The target is the ligand-binding protein SH3 from the Burkholderia cepacia complex.

Target sequence: MNYVVTKPHRSEYPNPIRLNKGDPFVIGEKDQGPEGWDNWFFCTAPGQAGGWVPLQVIERLADGTGRALEDYTARELDVDAGETLIGFRILNGWVWCERLSCDDAGWVPLRNLEADGE

Starting antibody Fv, numbered sequentially along each chain: VH: EVQLVESGGGLVQPGGSLRLSCAASGFTSSSYSMNWVRQAPGKGLEWVSYISGSGRSIYYADSVKGRFTISRDNAKNSLYLQMNSLRAEDTAVYYCARGSLMVVDTYYSESLDYWGQGTLVTVSS VL: DIVMTQSPLSLPVTPGEPASISCRSSQSLDRPNSPTVLDWYLQKPGQSPQLLIYLVSNRASGVPDRFSGSGSGTDFTLKISRVEAEDVGVYYCMQSRKIYTFGQGTRLEIK

The two are predicted to dock like this:
Amino acid sequence: MNYVVTKPHRSEYPNPIRLNKGDPFVIGEKDQGPEGWDNWFFCTAPGQAGGWVPLQVIERLADGTGRALEDYTARELDVDAGETLIGFRILNGWVWCERLSCDDAGWVPLRNLEADGE
Amino acid sequence: EVQLVESGGGLVQPGGSLRLSCAASGFTSSSYSMNWVRQAPGKGLEWVSYISGSGRSIYYADSVKGRFTISRDNAKNSLYLQMNSLRAEDTAVYYCARGSLMVVDTYYSESLDYWGQGTLVTVSS
Amino acid sequence: DIVMTQSPLSLPVTPGEPASISCRSSQSLDRPNSPTVLDWYLQKPGQSPQLLIYLVSNRASGVPDRFSGSGSGTDFTLKISRVEAEDVGVYYCMQSRKIYTFGQGTRLEIK
Repeated sequence: MNYVVTKPHRSEYPNPIRLNKGDPFVIGEKDQGPEGWDNWFFCTAPGQAGGWVPLQVIERLADGTGRALEDYTARELDVDAGETLIGFRILNGWVWCERLSCDDAGWVPLRNLEADGE
Repeated sequence: EVQLVESGGGLVQPGGSLRLSCAASGFTSSSYSMNWVRQAPGKGLEWVSYISGSGRSIYYADSVKGRFTISRDNAKNSLYLQMNSLRAEDTAVYYCARGSLMVVDTYYSESLDYWGQGTLVTVSS
Repeated sequence: DIVMTQSPLSLPVTPGEPASISCRSSQSLDRPNSPTVLDWYLQKPGQSPQLLIYLVSNRASGVPDRFSGSGSGTDFTLKISRVEAEDVGVYYCMQSRKIYTFGQGTRLEIK
């Protein structure tokens, strides 16, 4: 789906967490942020600074740790108002977006976007 | 009932111009992306151009960039392709196709779910 | 650009027998946080193309369940469990990750 950026967004995490399916991690605090951003958890994995992981990617194990249900990255996309993006997934108030002109991709808050189509 | 009807094809000399139209009915045009896809005689499908529902996002195949211009008039439910500097290799049947959002769980993409009958463009000296 | 390569290019089939069509992309269509965007289209003789399968394995409305899609990464397959006379035509895969690119087509014929 095409989106137009209505409000700029900048990533706060230069080294976003990256997980492959089956990777173990420690499940941390749930995000207490704006409406629709619940079900994001701050997780840490071996050798990484940590990052926000959506509930849909988390398998909670018996010992209280997490395992990734799919490949995932917390990478956010730096965008300016007026840019056009293609979205592929909506999770918990965020859209995974991609620029068609290059391989640049990442999460953008849904509230910063306007859908261009259905 | 969704219908797409192309028109404006014909015989044109190399270097000439032609404007294709696609009349849409049975859906709200501004809610869907639209595409032109061509098929040279006896050959496969080649995507040509894309325009978003509002017209704010436009893309072209490299083979037509700078020569073709896609546009739409949502008040008339119409899609257009202005073709300039035509070449023999532009000879094809040109289809308009509707891009529709396909959703599975939390994932989505656009697929070409409705196509017109096509209009033939022949570029020949 | 992502190049889509189909095999075979010609597929004669006896009615009632299965058919399998392969599609390979020049780079993986799998991405983190993103679906695998691979469609299949059928163009019957003298007709416009029609959508058969979207997002690898999901049948479009009205498509019989004898059609199934599968695959991941760079390798994708369309299967027809029992070919019928009405299945004759040219089958195209299409990626929609980066601009749309069709495969060159597989012509299915009844022998």

All structures and binding effects here are computed predictions, not laboratory measurements.

Does heavy Tyr107Phe + light Asn33Asp at least match the starting design, our first template? No, it is predicted to fall far short. Heavy Tyr107 in CDR-H3 hydrogen-bonds to target Glu70 and Arg89, while light Asn33 in CDR-L1 nestles against target Tyr72, Trp96 and Trp107. Removing the tyrosine's hydroxyl or putting a charge among those rings could each be costly, but the mutant cannot be placed reliably enough to tell.

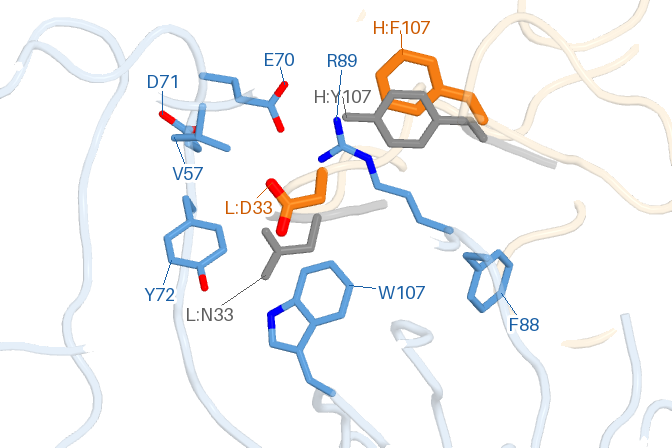
Light Asn33Asp + heavy Tyr107Phe, laid onto the template's pose near target Glu70, Tyr72, Arg89 and Trp107, with old side chains gray, new ones orange and target residues blue. Each close-up shows one of several predicted models, with close polar atoms joined by dashes; only those that persist from model to model count as bonds in the text.

Is light Asn33Pro + light Ser34Ile a stronger or weaker binder than the template? Weaker, by prediction, and its position on the target is uncertain. Proline lacks the amide with which light Asn33 bonds to the backbone of target Thr73, and it constrains the loop. Isoleucine adds bulk where light Ser34 only grazes target Phe88 and Trp96. Either could be responsible.

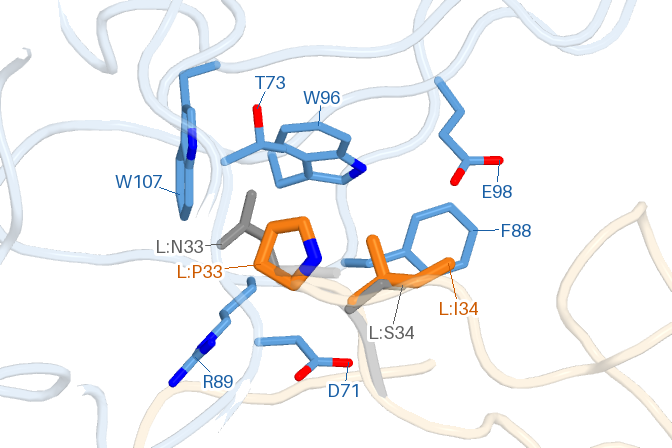
Light Asn33Pro + Ser34Ile, shown with target Thr73, Phe88, Trp96 and Trp107.

Does heavy Ser31Lys + light Leu29Tyr hurt binding? No, it is predicted to help, and this mutant becomes the template. Heavy Lys31 in CDR-H1 keeps the serine's backbone bond to target Glu118 and now also rests against that residue. A long, positive side chain plausibly suits this acidic end of the target. Light position 29 makes no lasting contact before or after, though it might contribute by shaping its loop.

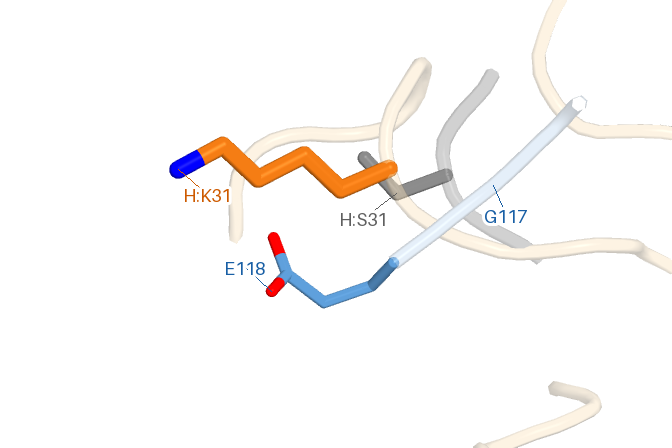
Heavy Ser31Lys beside target Gly117 and Glu118.

Does heavy Tyr50Glu + light Ser34Gln raise binding? It doesn't; predicted binding drops sharply, and no dependable pose emerges. In the template, heavy Tyr50 in CDR-H2 packs against and hydrogen-bonds to target Asn2, and light Ser34 bonds to target Glu98. Glutamate trades the ring for a charge, while glutamine may be too long to stand in for serine.

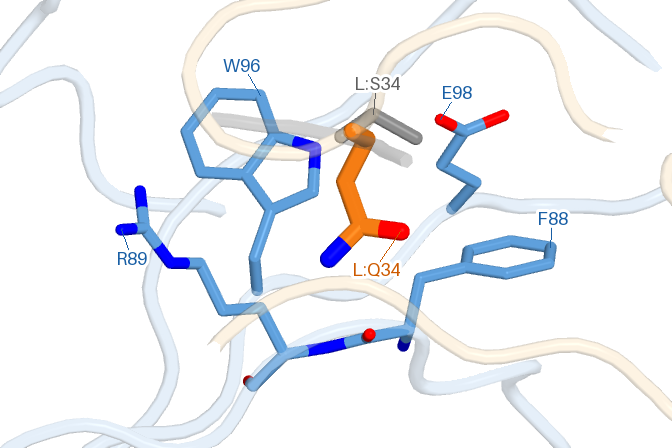
Light Ser34Gln, laid onto the template's pose near target Phe88, Trp96 and Glu98.

What effect does light Ser34Tyr + light Ser96Met have on binding? A strongly unfavourable one in the prediction. Light Tyr34 lies against target Phe88 and Trp96 but gives up the hydrogen bond to target Glu98. In CDR-L3, light Met96 loses the serine's faint touch on target Phe88. Light Val37 also leaves that ring, suggesting that the added bulk disturbs the existing fit.

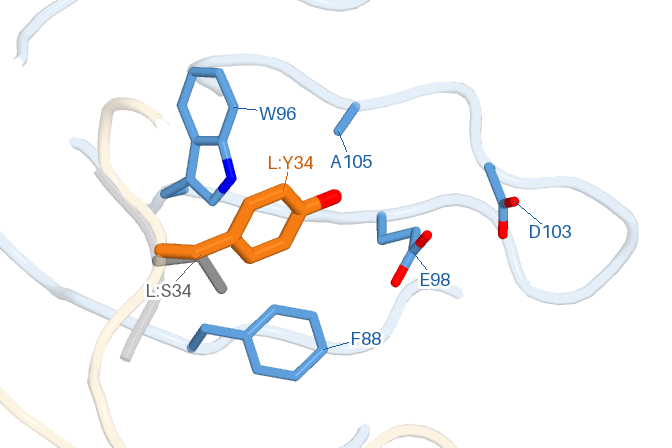
Light Ser34Tyr with target Phe88, Trp96 and Glu98.

Is heavy Tyr32Lys + heavy Tyr108Leu at least as good as the template? Yes, it is predicted to surpass it by a wide margin and takes its place. Heavy Tyr32 has no stable contact in the template, whereas lysine forms a salt bridge with target Glu118. Heavy Leu108 in CDR-H3 loses the tyrosine's hydrogen bond to target Tyr3 and some packing, but keeps the backbone bond to target Phe88 and still sits against Phe88 and Ile90. The new charge pair is an appealing explanation, although neither change is tried alone.

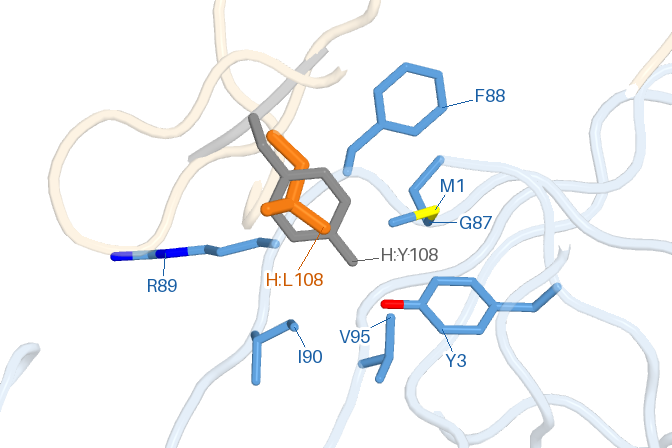
Heavy Tyr108Leu among target Met1, Tyr3, Phe88 and Ile90.

Does heavy Lys31Arg + heavy Thr106Leu make a stronger or weaker binder? A much weaker one is predicted, with no trustworthy pose. Heavy Lys31 bonds to target Glu118 through its backbone, which arginine could in principle also do. Heavy Thr106 in CDR-H3 hydrogen-bonds to target Arg89, pairs with the backbone of target Ile90 and touches target Leu91. Leucine has no hydroxyl, making it the likelier suspect.

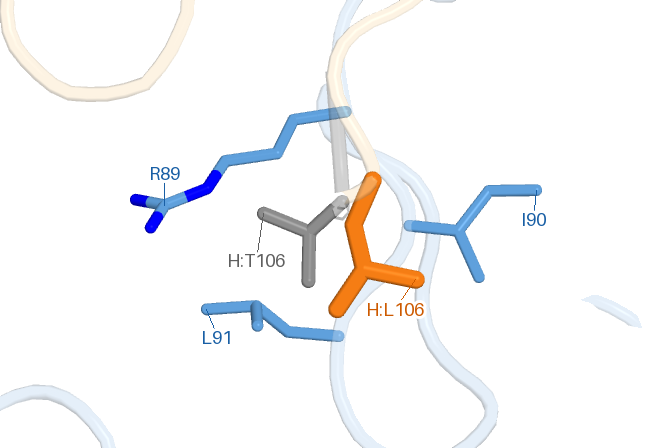
Heavy Thr106Leu next to target Arg89, Ile90 and Leu91.

Is binding harmed by heavy Gly53Lys + heavy Leu101Met? Yes, severely, according to the prediction. Where glycine in CDR-H2 just brushes target Asp116, heavy Lys53 presses against it and bonds to the backbone of target Ala115. Heavy Met101 in CDR-H3 retains leucine's packing on target Met1 and Glu118, but its backbone bond to Glu118 disappears, as does that of heavy Lys31. The target's tail may be nudged out of position.

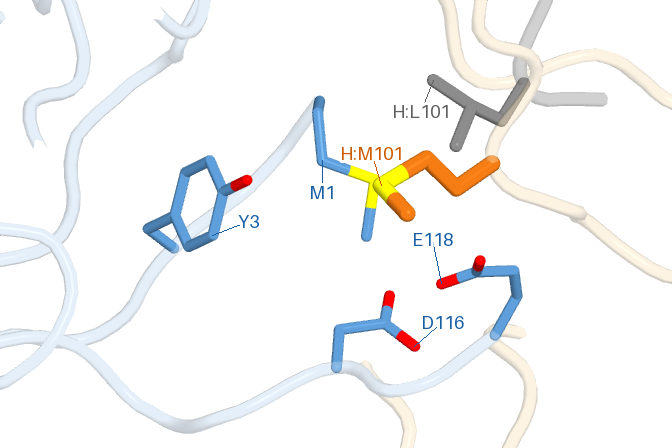
Heavy Leu101Met with target Met1, Asp116 and Glu118.

Does heavy Ser57Thr + light Ile99Leu improve binding? It doesn't; predicted binding is flat, so the template stays. Like serine, heavy Thr57 in CDR-H2 only skims target Asn2, Thr84 and Asp116. Light Leu99 in CDR-L3 meets target Leu100 as isoleucine does. Both changes preserve the chemistry and the contacts.

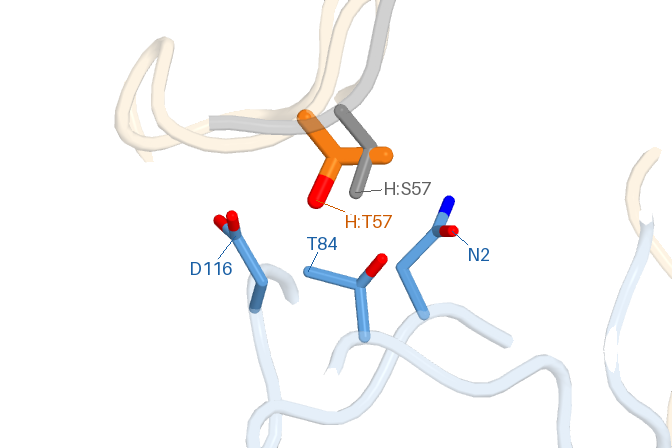
Heavy Ser57Thr near target Asn2, Thr84 and Asp116.

How does light Ser34Thr + light Ile99Leu affect binding? The predicted effect is neutral, and neither change is kept. Light Ser34 now hydrogen-bonds to target Trp96 and Glu98, and threonine retains only the bond to Trp96. Light Leu99 loosens its hold on target Leu100. A small hydroxyl side chain seems acceptable at light position 34, even without the Glu98 bond.

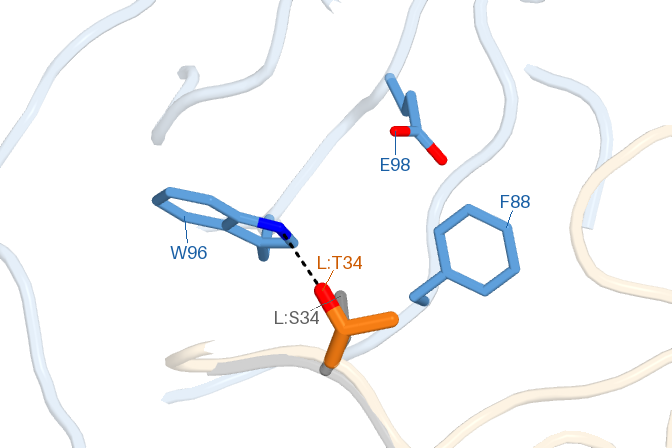
Light Ser34Thr beside target Phe88, Trp96 and Glu98.

Does heavy Ser54Met + light Val37Ile hold up against the template? Yes, it matches it in the prediction, without replacing it. Heavy Met54 in CDR-H2 exchanges serine's side-chain hydrogen bond to target Asp116 for packing, while keeping the backbone bond. Light Ile37 rests on target Phe88 just as valine does, so this hydrophobic contact apparently has room for a slightly larger residue.

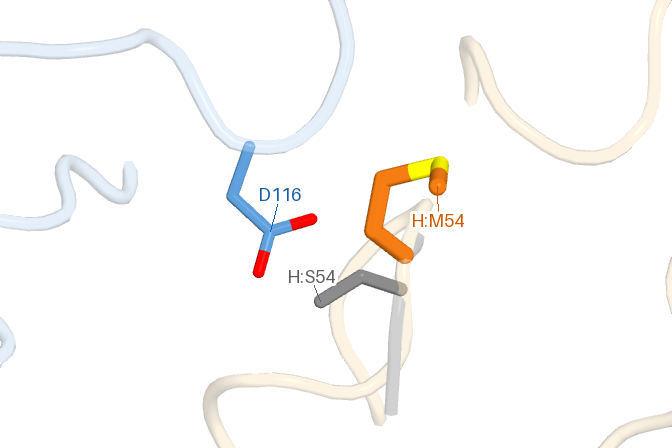
Heavy Ser54Met next to target Asp116.

Is heavy Ser54Pro + heavy Leu108Ile stronger or weaker? Neither; it is predicted to be about on par, and the template stands. Heavy Pro54 gives up serine's hydrogen bonds to target Asp116 and leans on target Asp116 and Gly117 instead. Heavy Ile108 preserves leucine's contacts and adds target Met1 and Gly87. Either the lost bonds are dispensable or new contacts offset them.

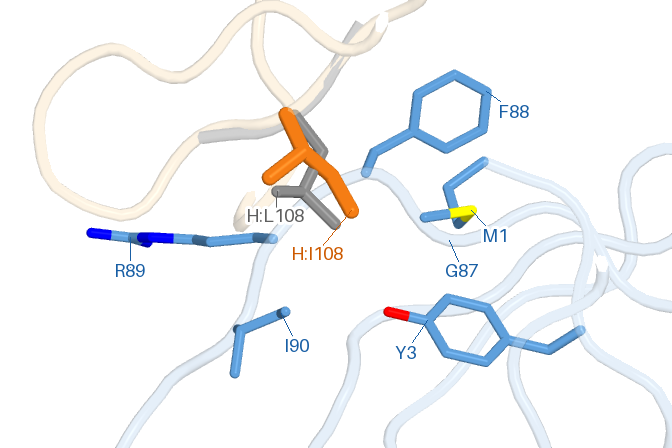
Heavy Leu108Ile among target Met1, Gly87, Phe88 and Ile90.

Does heavy Gly53Ser + heavy Thr106Ile hurt binding? Yes, the predicted loss is large. Heavy Ser53 gains hydrogen bonds to target Asp116 and Gly117, yet heavy Lys31 loses its backbone bond to target Glu118, as it does in the Gly53Lys mutant. Heavy Ile106 keeps its backbone pairing with target Ile90 but can only pack against target Arg89, where threonine makes a hydrogen bond. Both changes echo earlier losses, so neither can be singled out.

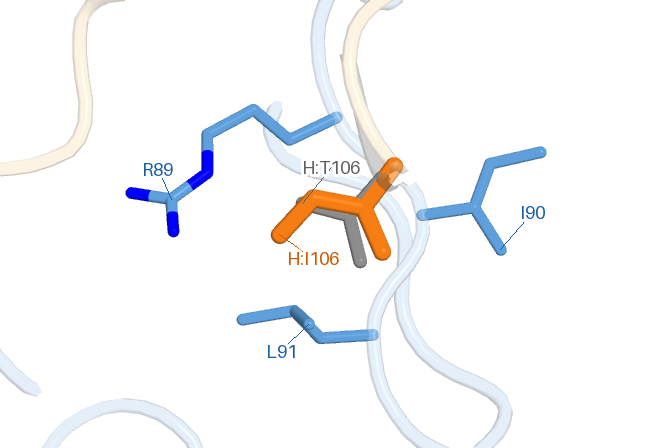
Heavy Thr106Ile with target Arg89, Ile90 and Leu91.

Does heavy Ser33Ile + light Pro32Leu raise binding? It does in the prediction, and both changes are kept. Heavy Ile33 in CDR-H1 reaches target Gly117, where serine makes no lasting contact. Light Leu32 in CDR-L1 keeps proline's contacts with target Asp71 and Thr73, trades Tyr72 for Arg18, and forms a backbone hydrogen bond to target Trp96. Added packing and a less constrained loop may both help. The gain comes even though heavy Lys32 swaps its salt bridge for a bond to the backbone of target Glu118.

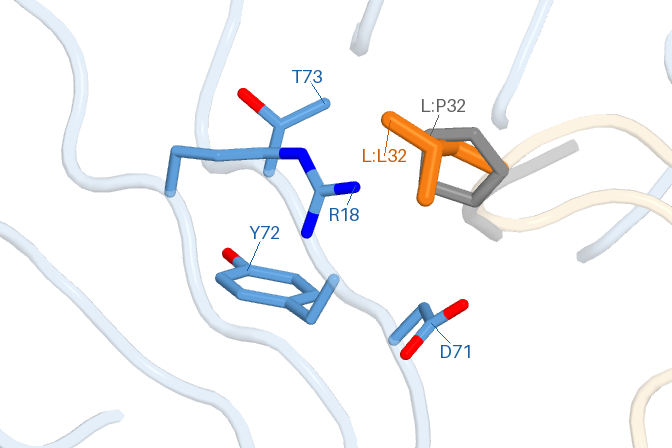
Light Pro32Leu with target Arg18, Asp71, Tyr72 and Thr73.

This mutant is the best design overall, with a confidently modelled interface and far better predicted binding than the start. It carries heavy Ser31Lys + Tyr32Lys + Ser33Ile + Tyr108Leu and light Leu29Tyr + Pro32Leu.

Final sequence: VH: EVQLVESGGGLVQPGGSLRLSCAASGFTSSKKIMNWVRQAPGKGLEWVSYISGSGRSIYYADSVKGRFTISRDNAKNSLYLQMNSLRAEDTAVYYCARGSLMVVDTYLSESLDYWGQGTLVTVSS VL: DIVMTQSPLSLPVTPGEPASISCRSSQSYDRLNSPTVLDWYLQKPGQSPQLLIYLVSNRASGVPDRFSGSGSGTDFTLKISRVEAEDVGVYYCMQSRKIYTFGQGTRLEIK

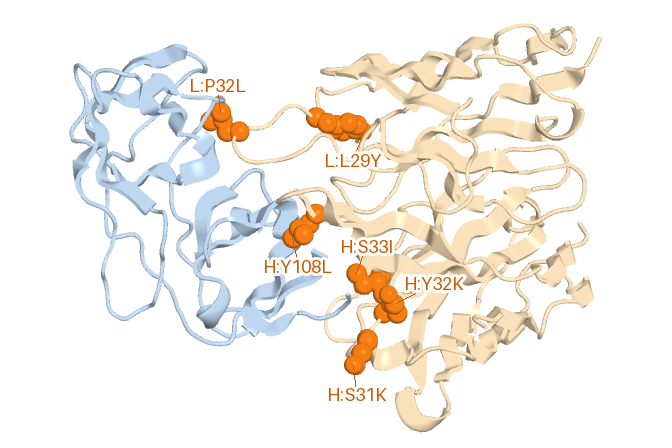
The final complex, with the target pale blue, the binder pale orange and side chains that differ from the start as orange spheres.

So what does this target want? With every change tested in a pair, the lessons for single positions are inferences. The predictions favor a CDR-H3 that pairs with the backbone of target Phe88 and Ile90, offers hydroxyls to target Arg89 from heavy Thr106 and Tyr107, and has leucine or isoleucine at heavy 108. At the acidic tail, target Asp116 to Glu118, they favor lysines at heavy 31 and 32, isoleucine at heavy 33, glycine at heavy 53 and leucine at heavy 101. Heavy Tyr50 is worth keeping against target Asn2, while heavy 54 is more forgiving.

On the light chain, the predictions favor leucine at 32, asparagine at 33 among the target's aromatic rings, serine or threonine at 34, and valine or isoleucine at 37 against target Phe88. Light Arg31, Arg97 and Lys98, never varied, supply positive charge to target Glu98 and Asp103. The changes to avoid are those that recur in mutants with poorer predicted binding: adding a side chain at heavy 53, making heavy 106 purely hydrophobic, replacing light Asn33, or putting a bulky residue at light 34.